The target was a SiaC family regulatory phosphoprotein domain-containing protein from an unclassified Bacteroides.

Target sequence: MEILQIPEKNHTPRILLDPGAGIFEFEGISLPEDLFAFYMPVLEWLDAYLAAIRKVENQFSFPAPKVSFKMTYYNSGSVRMLIFILQKLRMIADIQTDTVIDWYYEEEDLHILENGKDLAELTGVTFQFKVLKD

Starting minibinder sequence: MRRRERDEESEEDEEEEEREKQRKYYKFIIRQLEYDFEYFFKKSGGKKISDDDVEEAEDLLEEAEDAYEDDDPDVEKVIFRVQDFINKVTFKRN

All structures, and all judgments of whether binding rose, fell or held steady, came from computation rather than measurement.

The Lys21Met, Asp36Trp, Phe91Tyr variant was predicted to bind worse and was dropped. In the parent, Asp36 of helix 2 hydrogen-bonded to the target's Tyr73 and Ser76, Lys21 grazed its Leu122, and Phe91 of helix 4 rested against its Glu33. The variant could not be placed reliably. Replacing a small hydrogen-bond acceptor with a bulky indole was a plausible cause, though not an isolated one.

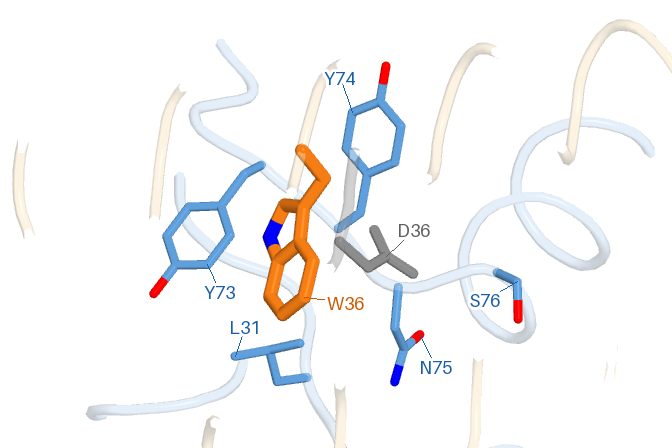
Asp36Trp is shown near the target's Tyr73, Asn75 and Ser76, with the old side chain gray, the new one orange and target residues blue. Each close-up shows one of several predicted models, with close polar atoms joined by dashes; the discussion ignores those that don't recur across predictions.

Once Lys21Phe, Tyr25Trp and Phe28Ser were introduced, the predicted interaction weakened greatly. The parent's Phe28 lay against the target's Val79, Asn115, Asp118, Leu119 and Leu122, with Tyr25 covering Arg80 and Ile83 a helical turn away. No dependable complex emerged, but a small, polar serine would be expected to leave much of this helical surface bare.

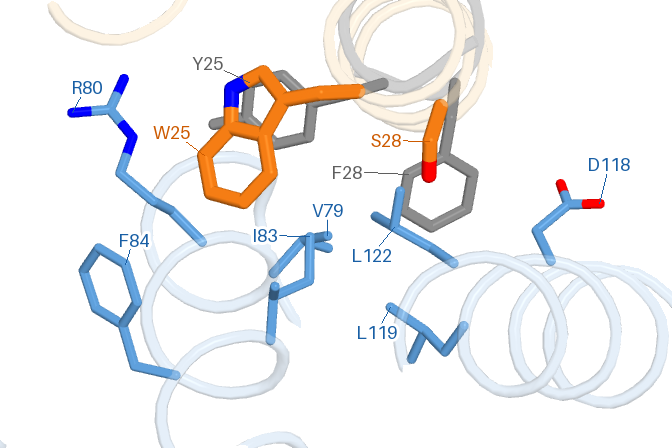
Phe28Ser and Tyr25Trp are shown with the target's Val79, Arg80, Ile83, Leu119 and Leu122.

Tyr25Arg made the binder stick less tightly in the prediction. The tyrosine had hydrogen-bonded to the target's Arg80 and leaned on both that residue and Ile83. The arginine's position was uncertain, but a positive charge beside Arg80 would probably be a poor replacement for a neutral ring.

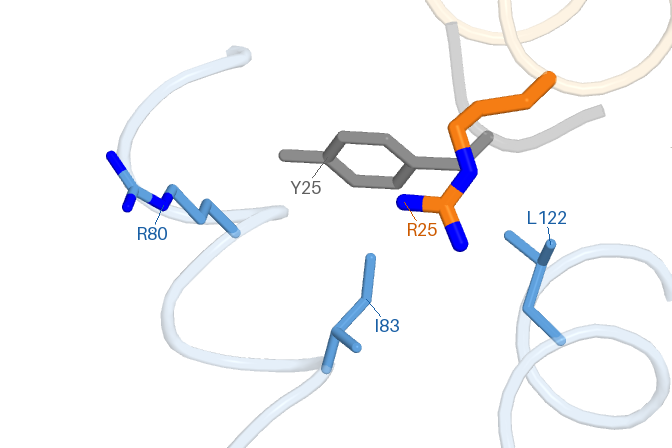
Tyr25Arg is shown with the target's Arg80, Ile83 and Leu122.

The Tyr25Val, Leu33Tyr, Tyr35Arg variant was discarded, with far worse predicted binding. Besides shortening residue 25, it enlarged Leu33, which had touched the target's Ser76. It also removed the ring of Tyr35, which had lain against the target's Tyr73 and His111 and hydrogen-bonded to Asp109. With no trustworthy model, the loss could not be apportioned.

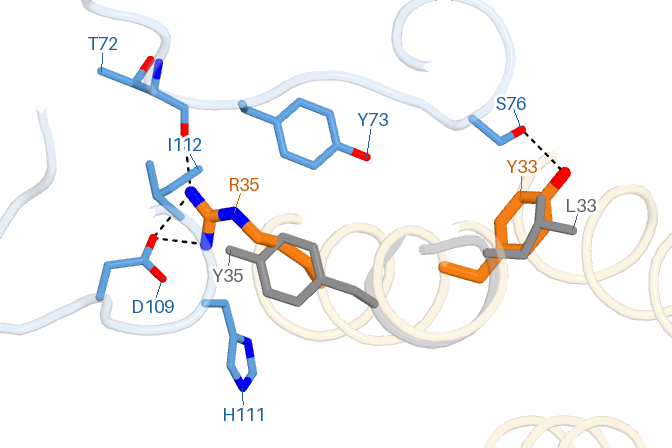
Tyr35Arg and Leu33Tyr are shown with the target's Tyr73, Ser76, Asp109 and His111.

With Glu9Met, Phe40Leu and Phe80Tyr in place, the predicted interaction strengthened greatly, and this variant became the parent. Leu40, on helix 2, met the target's Leu31 and Tyr73 just as phenylalanine had. Tyr80, on helix 4, only brushed the target's Arg80, and loop residue 9 made no lasting contact in either form. The smaller leucine may have fitted more comfortably, but the contacts did not explain so large a gain, and no substitution could be credited alone.

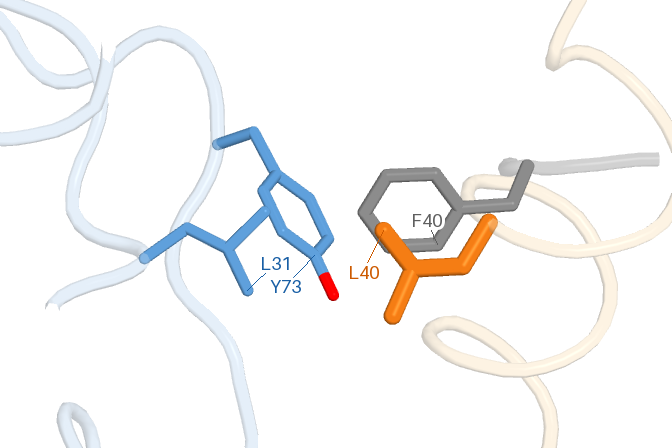
Phe40Leu is shown with the target's Leu31 and Tyr73.

Together, Tyr39Trp, Asn87His and Phe91Lys loosened the binder's predicted hold. Trp39 kept the tyrosine's contact with the target's Tyr73 and also reached Leu31, while the binder's Leu40 lost both. On helix 4, His87 gave up a faint contact with the target's Asn75, and Lys91 abandoned Leu31 and Glu33, which the parent's phenylalanine had covered. A hydrogen bond from Tyr35 to the target's Asp109 reappeared, evidently without compensating.

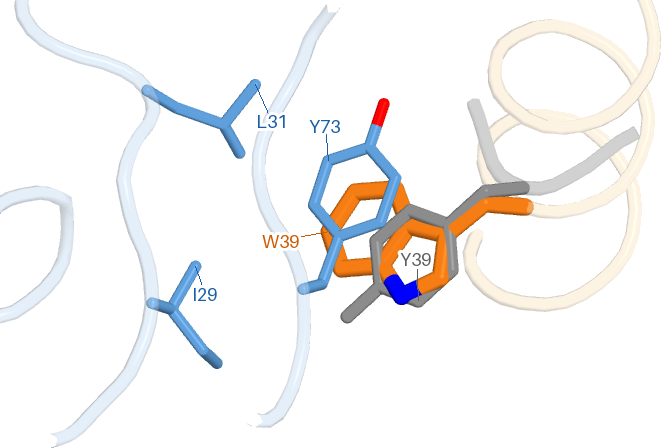
Tyr39Trp is shown with the target's Ile29, Leu31 and Tyr73.

The Glu5Pro, Tyr35Ala, Arg93Val variant was predicted to bind far worse and was set aside. In the parent, Glu5 of helix 1 had no steady partner and loop residue Arg93 only skimmed the target's Glu33, whereas Tyr35 sat against its Tyr73 and His111. The variant's placement was unreliable. Loss of the ring was the likeliest cause, although proline could also have disturbed helix 1.

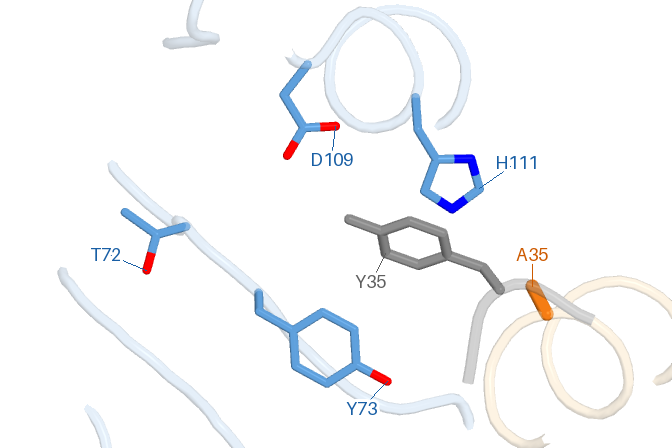
Tyr35Ala is shown with the target's Tyr73, Asp109 and His111.

Once Tyr25His was introduced, the computed interaction weakened sharply. Tyrosine had rested on the target's Ile83, but histidine made only glancing contact with Ile83 and Leu122. The binder's Gln32 also lost its packing against the target's Tyr74. Taken with Tyr25Arg, this suggested that the site needed a broad, largely nonpolar face, which the smaller, more polar imidazole could not supply.

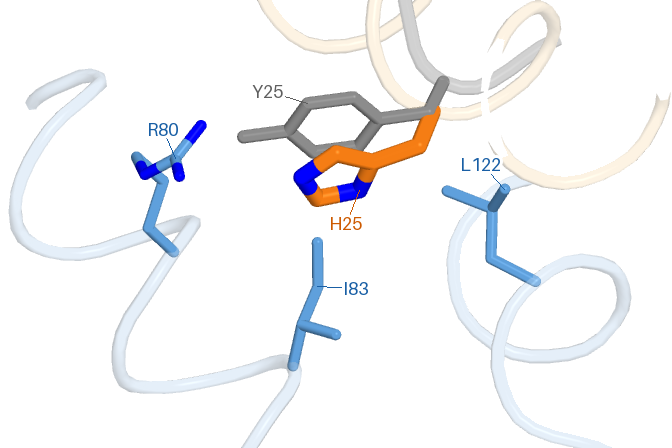
Tyr25His is shown with the target's Arg80, Ile83 and Leu122.

Lys24Pro, Tyr39Ala and Arg93Met left the binder sticking far less tightly, by prediction. The parent's Lys24 had formed a salt bridge with the target's Glu121, and its Tyr39 had lain against Tyr73. No reliable arrangement was found for the variant. Proline, which lacks a backbone amide hydrogen, may have distorted the main binding helix, while alanine offered little to replace the ring.

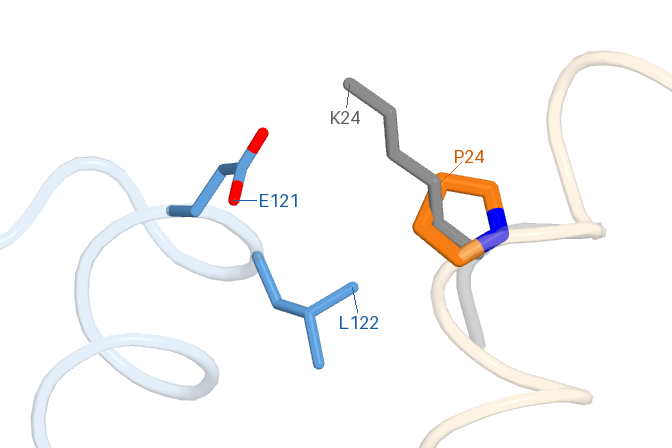
Lys24Pro is shown with the target's Glu121 and Leu122.

The Lys21Phe, Tyr25Trp, Gln32Tyr variant was rejected, its predicted binding much poorer. Phe21 settled against the target's Leu122, and Trp25 against Arg80 and Ile83. Tyr32 preserved the glutamine's hydrogen bond to the backbone of the target's Tyr74 but not the one to Asn115. Elsewhere, the Lys24 salt bridge broke, Phe28 left the target's Asn115, and Tyr35 left its Tyr73. The larger rings may have won local contact by pushing the rest of helix 2 out of position.

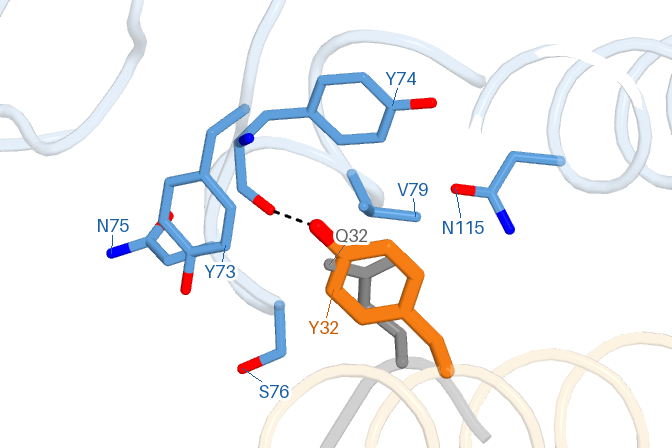
Gln32Tyr is shown with the target's Tyr74, Asn75, Ser76, Val79 and Asn115.

Once Lys24Tyr was introduced, the predicted interaction persisted essentially unaltered, and the parent was retained. The salt bridge to the target's Glu121 gave way to a hydrogen bond with Asp118 and ring contacts with Asp118, Glu121 and Leu122. The binder's Tyr35 also regained its bond to the target's Asp109. The exchange seemed roughly even, implying that a positive charge was not essential here.

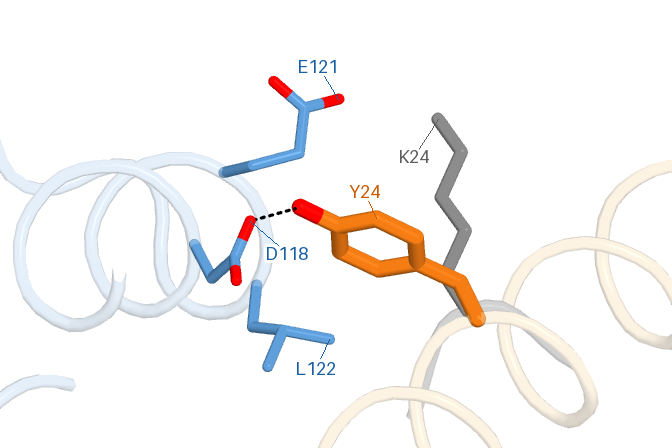
Lys24Tyr is shown with the target's Asp118, Glu121 and Leu122.

Leu33Phe, Tyr39Trp and Leu40Arg made the binder's predicted grip much weaker. Phe33 still touched the target's Ser76, but the binder's Gln83 lost its hydrogen bond to that serine. Trp39 again spanned the target's Leu31 and Tyr73, whereas Arg40 left Leu31 and scarcely reached Tyr73. A charge at this hydrophobic patch and crowding around Ser76 were both plausible causes.

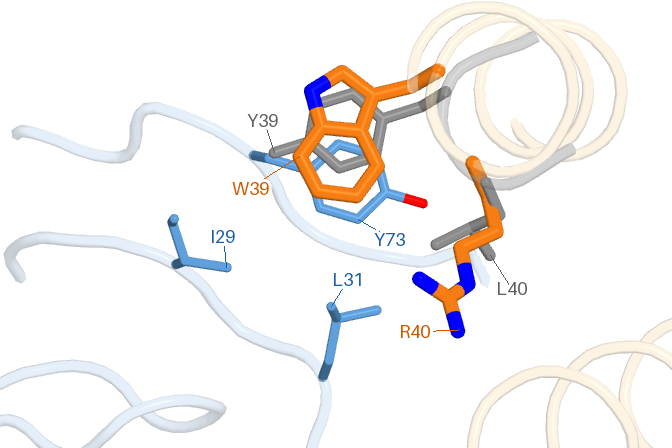
Tyr39Trp and Leu40Arg are shown with the target's Ile29, Leu31 and Tyr73.

The Tyr80His variant brought no clear gain or loss in predicted binding and was not carried forward. The binder's tyrosine had only brushed the target's Arg80, and histidine made no persistent contact. That light touch therefore seemed unlikely to account for the earlier improvement.

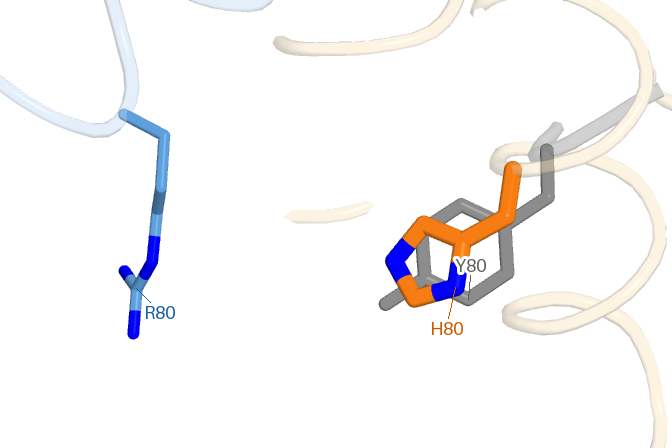
Tyr80His is shown with the target's Arg80.

When Phe91Lys was introduced alone, the predicted interaction weakened greatly. Phenylalanine had covered the target's Leu31 and Glu33, but lysine engaged neither, despite the opposite charge on Glu33. The binder's Gln32 and Leu40 also lost contact with the target's Tyr74 and Tyr73, respectively, suggesting that the ring helped seat the binder against these loops. This substitution could have accounted for the loss alongside Tyr39Trp and Asn87His, though the contacts did not show why that combination suffered less.

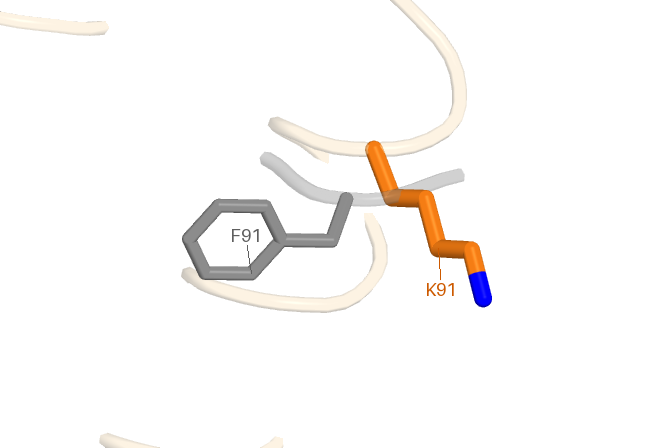
Phe91Lys is shown with the old binder laid onto the new pose and no target residue near enough to be drawn.

Tyr39Trp by itself left the binder sticking about as tightly as before in the prediction, so the parent stayed. The indole kept the target's Tyr73 and added Leu31, but the binder's Leu40 lost both. Tryptophan apparently took over its neighbor's role, and it was probably not the main fault in the two combinations that contained it.

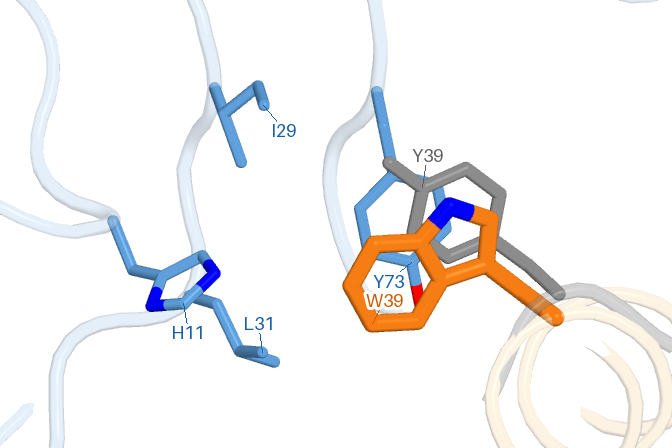
Tyr39Trp is shown with the target's His11, Ile29, Leu31 and Tyr73.

The Phe28Ile variant was predicted to bind better and was kept. Isoleucine retained the target's Asp118 and Leu122 but gave up Val79, Asn115 and Leu119. Meanwhile, the binder's Ile29 reached the target's Val79, and Gln32 met Asn75 and switched a hydrogen bond from Asn115 to His111. A more compact hydrophobic side chain seemed to let helix 2 settle into a better fit, even though residue 28 itself touched less.

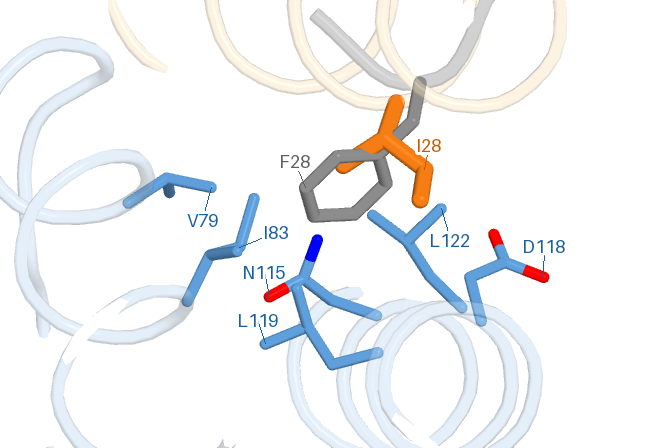
Phe28Ile is shown with the target's Val79, Asn115, Asp118, Leu119 and Leu122.

The best design overall carried Glu9Met, Phe28Ile, Phe40Leu and Phe80Tyr. Its interface was modelled with confidence, and its predicted binding was far better than that of the starting design.

Final sequence: MRRRERDEMSEEDEEEEEREKQRKYYKIIIRQLEYDFEYLFKKSGGKKISDDDVEEAEDLLEEAEDAYEDDDPDVEKVIYRVQDFINKVTFKRN

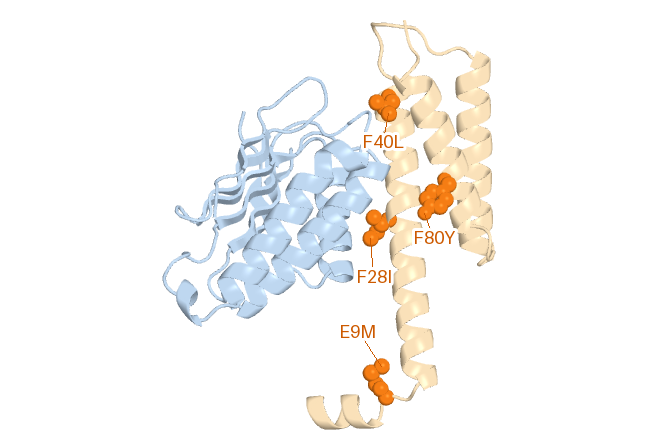
The final complex is shown with the target pale blue, the binder pale orange and the side chains that differ from the start as orange spheres.

The predictions favored a binder that laid helix 2 across the target with closely fitted hydrophobic side chains. Against the target's helices, they favored tyrosine at binder position 25, over Arg80, Ile83 and Leu122, and the compact isoleucine at 28, with Ile29 covering Val79. Against its loops, they favored phenylalanine at 91 beside Leu31, Pro32 and Glu33. The best design also set Tyr35, Tyr39 and Leu40 around the target's Tyr73, although only position 39 was varied alone, and it accepted tryptophan.

Between these patches, the binder's Gln32 and Asp36 hydrogen-bonded to the target's backbone at Tyr74 and Ser76, and its Gln83 bonded to Ser76. Its Lys24 and Arg31 paired with the target's Glu121 and Asp118, though tyrosine served about as well at 24, as did histidine at the peripheral position 80.

The predictions argued most directly against arginine or histidine at 25 and lysine at 91. On the weaker evidence of combined substitutions, they also disfavored large rings at 32, 33 and 36, serine at 28, loss of the ring at 35 or 39, arginine at 40, and proline within helix 2.